The target is a glyoxalase-like domain-containing protein from Streptomyces.

Target sequence: MSASTLAALDAPLLVLRVFSAEFAHLPAPTLGISAIVPDLLELSFHDDLAGFEAWRAALGFAPESVSYHEQSGGRTRVLTAQTGYAGAQVRLLGYAEIPARDGGRSRQGAGR

Starting nanobody, numbered sequentially along the chain: EVQLVESGGGLVQAGGSLRLSCVASGITISTRFMAWYRQPPGNERDWVATIYRGDTLSADSVKGRFTVSRDNAKNTLYLQMNSLEPEDTATYYCWDRRNQIWGQGTLVTVSS

Co-folded model of the target and the binder:
């Protein structure tokens, strides 16, 4: 709504410091903190759903709390879990591409 | 055996003060990520305040009125509550992140 100060980010910053100290062995996420959603700490995993799962388990998110949707016209699978976490909101995001479904021509000939 | 026991709740008039205690056994709390939550009658648990090492955070609704602290010699976490309002009426719980445990709670009732 109104412009926030840096102090509005204190909760996600504190939680991130805890995570860096206590979960240093886990796969590195892409991290997001934004003044637009100032309580949010976002951890995202791109073509690394194993990383998503490792953090889900470590943070204690129930598997059934993970929601699923598709984007980019059904080409990208998106997994999301979010919960309040000691004054912050922690959101996990997992993105994975979905292979083509149709029985058309093979794409193997593209060569990369 | 890890255990957290809250105490210090009771009936207090609006504008009054209380100090809640959370005595820990089976763990040493000195640098742990710990928090106070509260559950108003008929509602979900809400975050109140967090302590990690020397840093503290409080929910906006209690900022300036409630202070979290700990006494390492007594292995006790405190919540000092000043300028109490009827909306502060709730059962207050302490929480330890590492073991993911809660105390049994202590009831605070603030009357007008």
């Amino acid at each position: 709504m109104s412009a926030s100060t840096l102090a509005a980010l204190d909760a996600p910053l504190l939680v991130l410091r805890v995570f860096s100290a206590e979960f240093a062995h886990l796969p590195a996420p892409t991290l997001g903190i934004s003044a637009i959603v100032p309580d949010l700490l976002e951890l995202s995993f791109h073509d690394d759903l194993a990383g998503f799962e490792a953090w889900r388990a470590a943070l204690g998110f129930a598997p059934e709390s993970v929601s699923y949707h598709e984007q980019s016209g059904g080409r990208t699978r998106v997994l999301t879990a979010q919960t309040g976490y000691a004054g912050a909101q922690v959101r996990l995001l997992g993105y994975a591409e979905i292979p083509a479904r149709d029985g058309g021509r093979s794409r193997q000939g593209a060569g990369r | 055996e890890v255990q957290l026991v809250e105490s210090g709740g009771g009936l207090v008039q609006a504008g009054g003060s209380l100090r809640l205690s959370c005595v820990a056994s089976g763990i040493t709390i000195s640098t742990r990520f710990m928090a106070w939550y509260r559950q108003p009658p008929g509602n979900e648990r809400d975050w109140v305040a967090t302590i990690y090492r020397g840093d503290t955070l409080s929910a906006d609704s209690v900022k300036g009125r409630f202070t979290v602290s700990r006494d390492n010699a007594k292995n006790t976490l405190y919540l000092q509550m000043n300028s109490l309002e009827p909306e502060d009426t709730a059962t207050y719980y302490c929480w330890d992140r590492r073991n993911q445990i809660w105390g049994q709670g202590t009831l605070v009732t603030v009357s007008s």

Every structure and binding effect described here was computed rather than measured.

## Step 1: Phe33Ile and Leu57His

The model said that Phe33Ile and Leu57His together greatly weakened the interface. In the starting nanobody, Phe33 in CDR1 rested against the target's Leu14, Val18, Tyr85 and Ala86, while Leu57 in CDR2 covered its Asp10, Ala11 and Leu14. The variant could not be placed reliably on the target. Two largely nonpolar contact patches had changed at once, so neither edit could be singled out, and both were dropped.

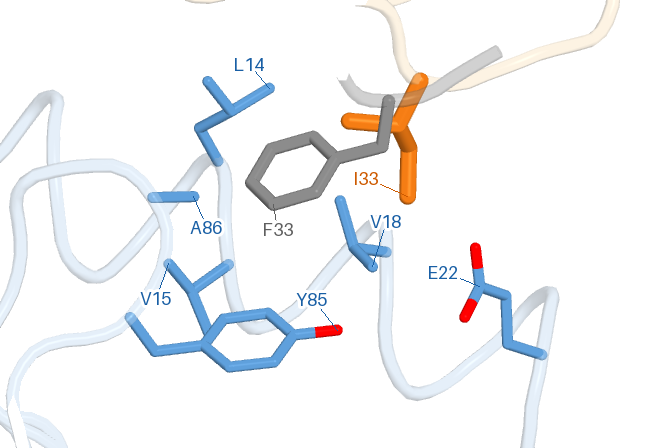
Phe33Ile near the target's Leu14, Val18, Tyr85 and Ala86, with the old side chain in gray, the new one in orange and target residues in blue. Dashes in these pictures mark polar contacts in a single prediction; some don't hold up in repeat predictions, and the text doesn't count them.

## Step 2: Tyr52Leu

In this binder, Tyr52Leu sharply reduced predicted binding. The CDR2 tyrosine had lain against Leu14 and Val18 on a target helix, and with leucine the model found no convincing arrangement of the complex. Leucine is hydrophobic too, so the ring's reach and flat face probably mattered. Tyr52 stayed.

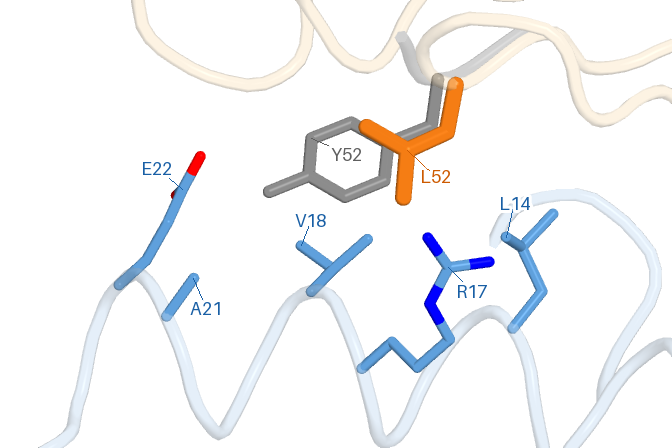
Tyr52Leu beside the target's Leu14, Arg17 and Val18.

## Step 3: Phe33Leu

Compared with the parent, Phe33Leu came out positive for computed binding. Leu33 kept the contacts with the target's Val18 and Ala86 but gave up those with Leu14 and Tyr85. Touching less of the target does not explain a gain, though a smaller nonpolar side chain may have settled more comfortably here. This variant became the parent.

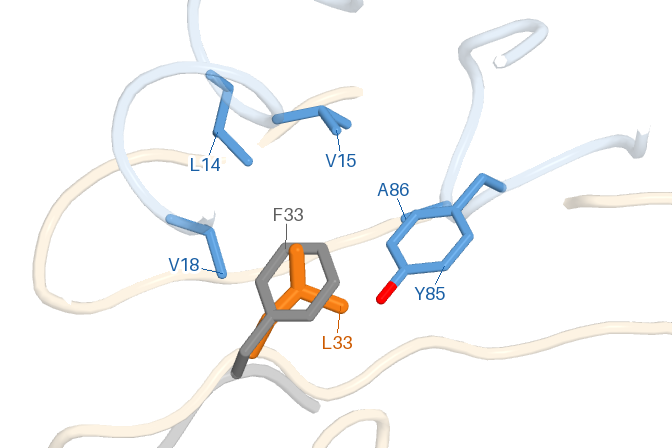
Phe33Leu among the target's Leu14, Val18, Tyr85 and Ala86.

## Step 4: Asp55Glu

According to the model, Asp55Glu left the interface about as strong as before. Both acids formed a salt bridge from CDR2 to the target's Arg17, whose long, flexible side chain could presumably accommodate the extra methylene. With no clear gain, the parent kept Asp55.

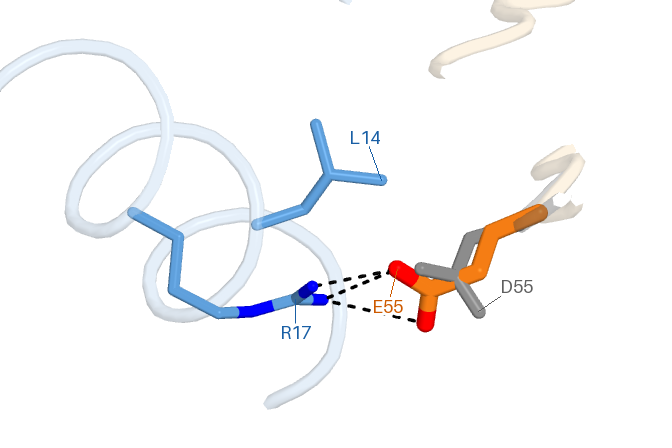
Asp55Glu next to the target's Leu14 and Arg17.

## Step 5: Leu57Met

Leu57Met cut predicted binding severely. Leucine had fitted against the target's Asp10, Ala11 and Leu14, whereas the methionine variant had no dependable placement. Methionine is similarly greasy but unbranched and more flexible, which suggested that this spot was sensitive to shape. The edit was discarded.

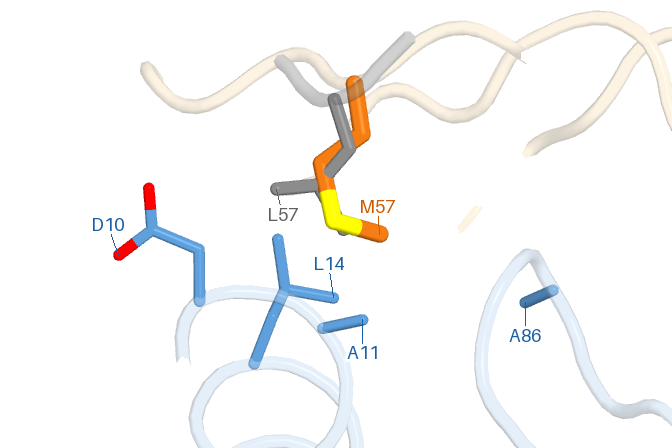
Leu57Met facing the target's Asp10, Ala11 and Leu14.

## Step 6: Leu33Asp

Against the parent, Leu33Asp was strongly negative for computed binding. The leucine had touched the target's Val18 and Ala86, and with aspartate the binding position became uncertain. Those nonpolar neighbors would offer a carboxylate little in return for the water it shed, a likely source of the loss. Leu33 remained.

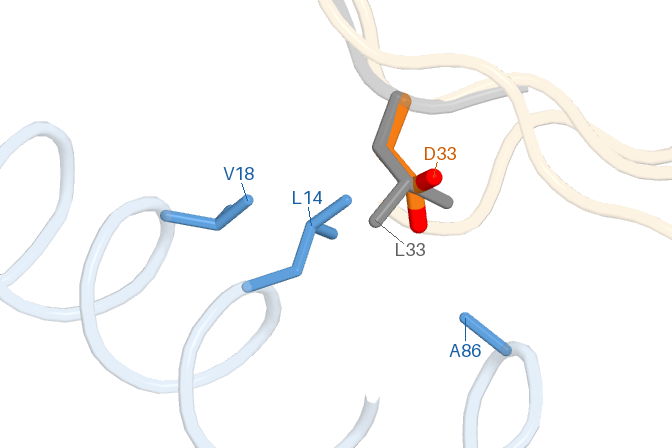
Leu33Asp, laid onto the parent's pose, near the target's Leu14, Val18 and Ala86.

## Step 7: Leu57Ile and Arg97Lys

The model rated the interface much weaker with Leu57Ile and Arg97Lys. Ile57 reached the same target residues as leucine. In CDR3, Arg97 had formed a salt bridge with the target's Glu22, hydrogen-bonded to Tyr85 and leaned on Val18 and Tyr85; lysine kept only the packing against Tyr85. The binder's Trp95 also shifted from Tyr85 to Ala86. The lost bonds, the altered branching at position 57, or both could have been responsible, and neither edit was kept.

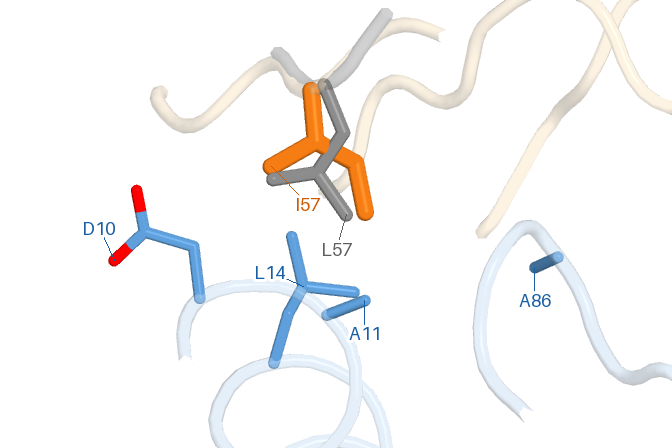
Leu57Ile against the target's Asp10, Ala11 and Leu14.

## Step 8: Asp55Leu and Gln100Lys

In this binder, Asp55Leu with Gln100Lys lowered predicted binding. Leu55 lay against the target's Leu14 and Arg17 but could not form the salt bridge. In CDR3, Lys100 only grazed the target's Ala58, Leu59 and Gly60, as glutamine had.

Other contacts rearranged, with the binder's Arg97 losing its bridge to Glu22 and bonding to the target's Leu59 backbone. The lost charge pairs were a plausible cause, though the edits were not tested separately. The parent stood.

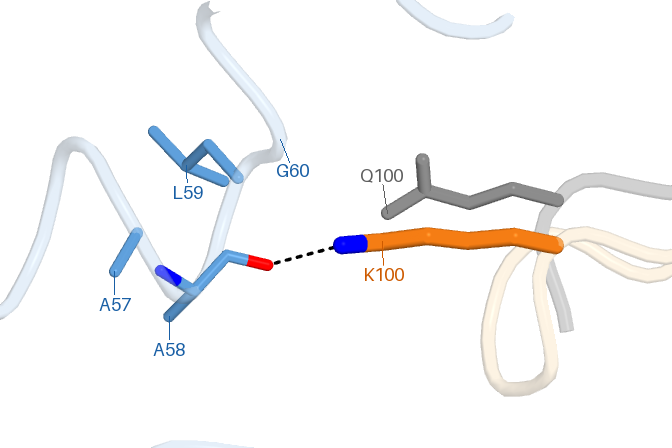
Gln100Lys near the target's Ala58, Leu59 and Gly60.

## Step 9: Thr31Asn

Set against the parent, Thr31Asn improved computed binding. Neither threonine nor asparagine at this CDR1 position made lasting contact with the target, so the contacts did not explain the result. An indirect effect on loop shape was one possibility. The edit was carried forward into a new parent.

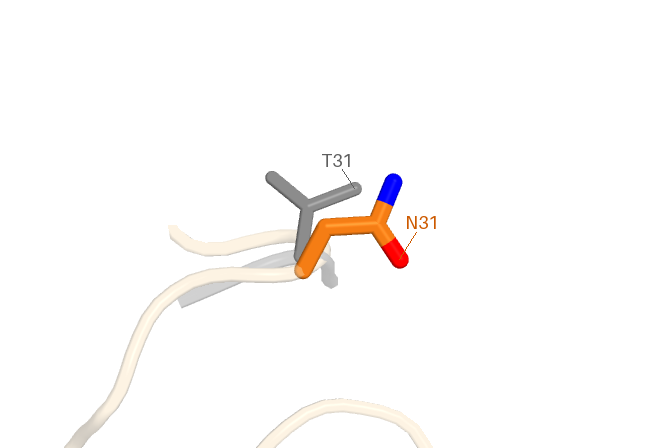
Thr31Asn, with no target residue close enough to be drawn.

## Step 10: Thr50Asp

The model said Thr50Asp badly weakened the interface. Thr50 in CDR2 had nestled against the target's Ala86 and hydrogen-bonded to its backbone, but the aspartate variant gave no trustworthy complex. Aspartate lacks threonine's methyl and its hydrogen-donating hydroxyl, and it probably brought charge into a snug spot. Thr50 was retained.

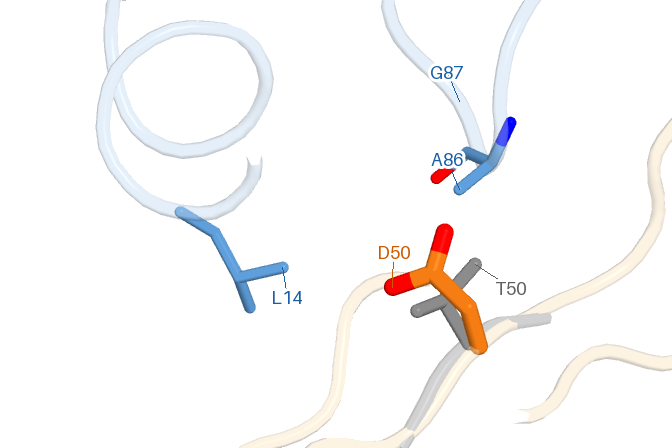
Thr50Asp, laid onto the parent's pose, beside the target's Ala86 and Gly87.

## Step 11: Arg97Gln and Gln100Arg

Together, Arg97Gln and Gln100Arg boosted predicted binding. Gln97 preserved the hydrogen bond and packing with the target's Tyr85 while giving up Val18 and the salt bridge to Glu22. Gln100, which in this parent bonded to the target's Ala58 backbone, gave way to an arginine lying against Gly60.

A salt bridge from position 97 was evidently dispensable in this combination. The contacts did not show which edit supplied the gain, and both passed into the new parent.

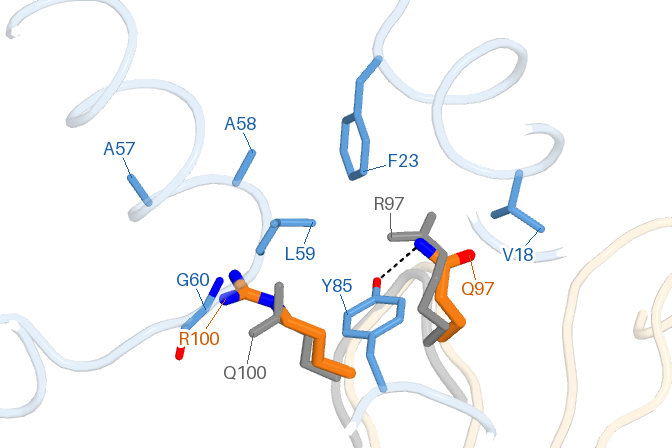
Arg97Gln and Gln100Arg with the target's Val18, Ala58, Gly60 and Tyr85.

## Step 12: Leu57Asp

Computed binding fell far below the parent's with Leu57Asp. Aspartate merely brushed the target's Asp10 and Ala11 and no longer reached Leu14. The binder also lost Trp47's hydrogen bond and Thr50's packing, both with the target's Ala86. Removing a nonpolar contact while placing an acid near Asp10 probably unsettled this region, and the edit was dropped.

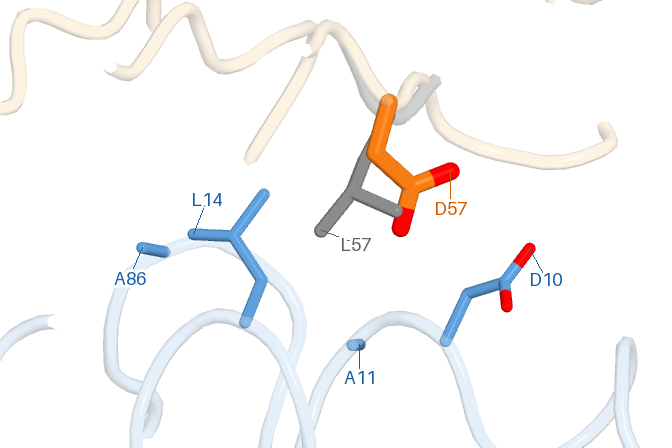
Leu57Asp near the target's Asp10, Ala11, Leu14 and Ala86.

## Step 13: Leu57Phe

In the model, Leu57Phe made the interface far weaker. The ring touched the target's Asp10 and Leu14 but missed Ala11, and the binder's Thr50 no longer rested on Ala86. A new bond from the binder's Arg100 to the Ala58 backbone did not compensate. As with methionine, hydrophobicity without leucine's shape seemed insufficient, and Leu57 stayed.

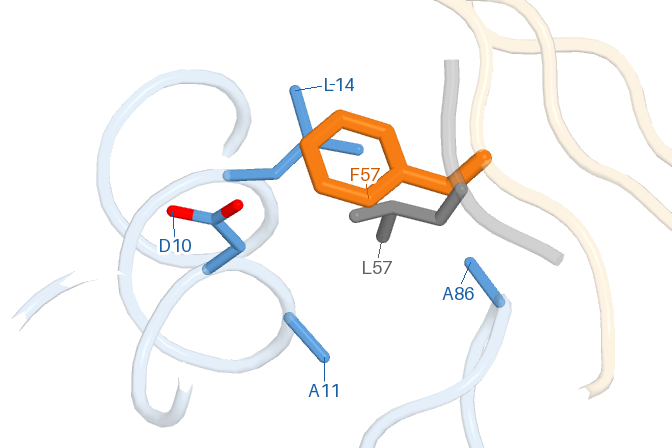
Leu57Phe alongside the target's Asp10, Ala11, Leu14 and Ala86.

## Step 14: Asp55Tyr and Trp95Ile

Asp55Tyr combined with Trp95Ile reduced predicted binding. Tyr55 replaced the salt bridge to the target's Arg17 with a hydrogen bond and lay against Leu14 and Arg17. In CDR3, Trp95 had leaned on the target's Tyr85, whereas isoleucine made no sustained contact.

The binder's Gln97 moved its hydrogen bond from Tyr85 to the Ala86 backbone, and Trp47 lost its own bond there. Either edit could have contributed, and the parent was unchanged.

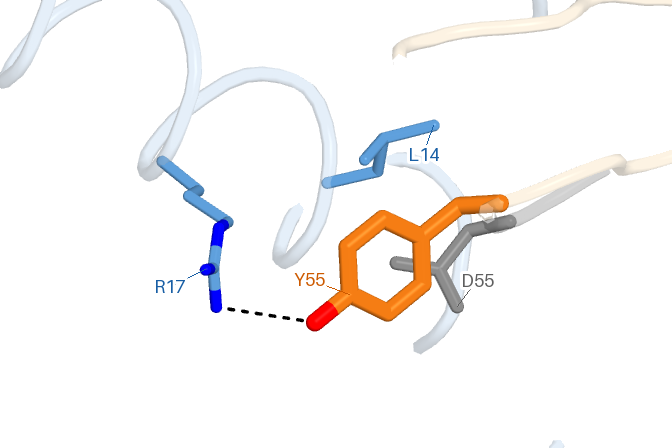
Asp55Tyr beside the target's Leu14 and Arg17.

## Step 15: Leu33Gln

Relative to the parent, Leu33Gln was a large setback for computed binding. Leucine's fit against the target's Val18 and Ala86 gave way to a complex the model could not resolve with confidence. Since neutral glutamine fared poorly as aspartate had, polarity itself seemed unwelcome here. The edit was not kept.

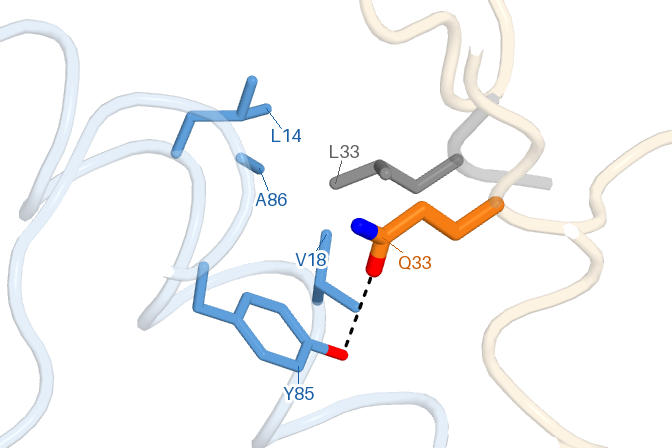
Leu33Gln among the target's Leu14, Val18, Tyr85 and Ala86.

## Step 16: Gln97Trp

The model said Gln97Trp greatly weakened the interface. Tryptophan spread across the target's Val18, Phe19, Glu22, Phe23 and Tyr85, but lacked glutamine's hydrogen bond to Tyr85. The binder's Trp47 also lost its bond to Ala86, and Arg100 moved from Gly60 to the Ala58 backbone. The bulky ring may have won its broader footprint by disturbing the surrounding fit. Gln97 remained.

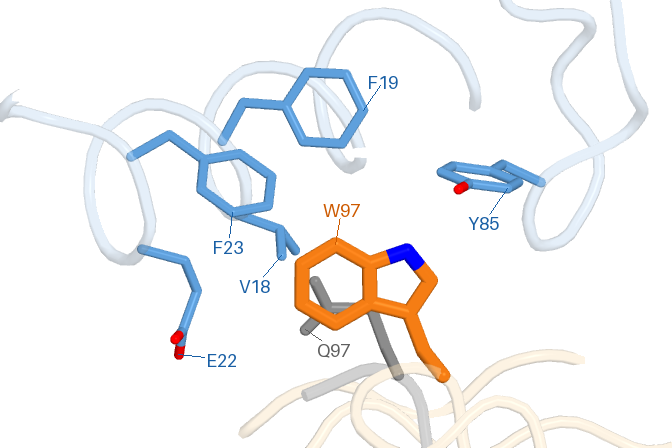
Gln97Trp against the target's Val18, Phe19, Glu22, Phe23 and Tyr85.

## Step 17: Tyr52Val

In this binder, Tyr52Val caused a steep drop in predicted binding. Valine still touched the target's Leu14 and Val18 but lost Arg17, which tyrosine also reached in this parent. New contacts from the binder's Asp55 to Leu14 and Arg100 to Ala58 did not make up the difference. As with leucine, a smaller aliphatic group seemed unable to cover the helix as the ring did, so Tyr52 stayed.

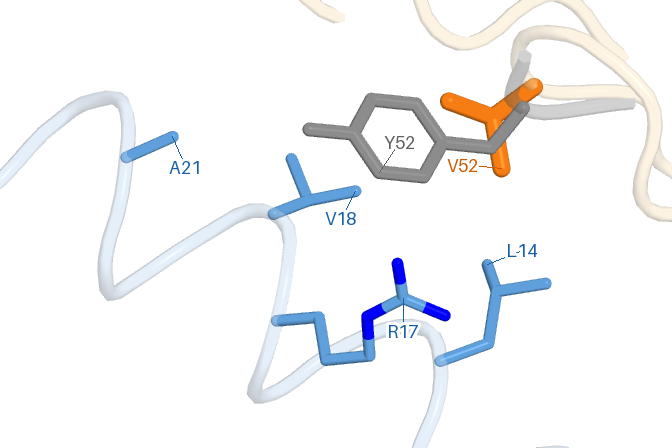
Tyr52Val facing the target's Leu14, Arg17 and Val18.

## Step 18: Trp95Leu

Compared with the parent, Trp95Leu was negative for computed binding. Like isoleucine, leucine lost tryptophan's hold on the target's Tyr85. The binder's Leu33 picked up Tyr85 and Gln97 bonded to the Ala86 backbone, but framework residues Tyr37 and Trp47 lost their bonds to that backbone, and Tyr52 lost Arg17. The large ring may therefore have helped position its neighbors as well. The edit was discarded.

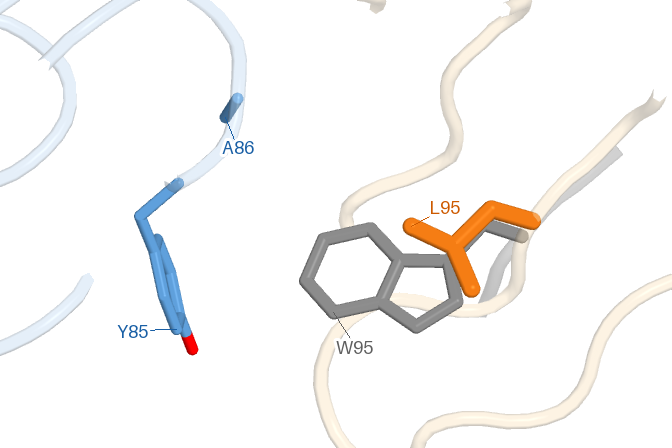
Trp95Leu near the target's Tyr85 and Ala86.

## The resulting design

The best design overall came from step 11 and carried Thr31Asn, Phe33Leu, Arg97Gln and Gln100Arg. Its predicted binding was far better than the starting nanobody's, and its interface was modelled with confidence.

Final sequence: EVQLVESGGGLVQAGGSLRLSCVASGITISNRLMAWYRQPPGNERDWVATIYRGDTLSADSVKGRFTVSRDNAKNTLYLQMNSLEPEDTATYYCWDQRNRIWGQGTLVTVSS

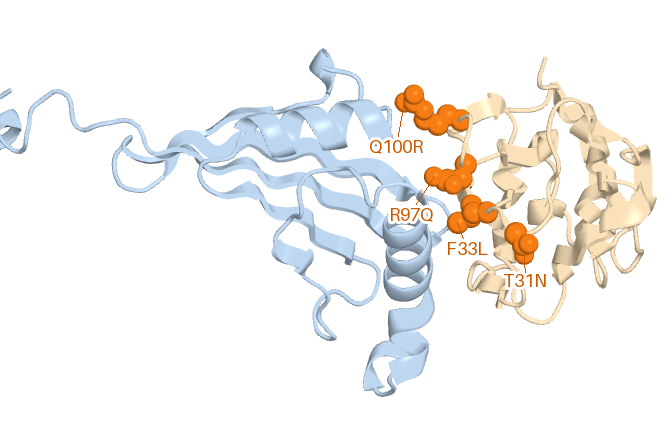
The whole final complex, with the target in pale blue, the binder in pale orange and side chains that differ from the start as orange spheres.

## What this target wants from a binder

Along the target helix running from Asp10 to Val18, the predictions favored closely fitted, largely nonpolar side chains: leucine at binder position 33, tyrosine at 52 and leucine at 57. An acid at 55 paired with the target's Arg17, and aspartate and glutamate served about equally.

Around the target's Tyr85 and Ala86, they favored a mix of packing and hydrogen bonds. The binder's Tyr37, Trp47 and Thr50 bonded to the Ala86 backbone, while Trp95 and Gln97 engaged Tyr85. Elsewhere in the final model, the binder's Arg98 formed a salt bridge with Glu22 and Arg100 lay against Gly60, although Gln97 and Arg100 were only ever introduced as a pair. Asn31 helped without a lasting contact.

The predictions argued against polar residues at binder position 33, aspartate at 50, smaller aliphatic replacements for Tyr52 or Trp95, and tryptophan at 97. Every variant that replaced Leu57 fared much worse, even with another hydrophobic residue. Overall, they favored side chains that fitted their own patch and left neighboring bonds in place over those that simply touched more of the target.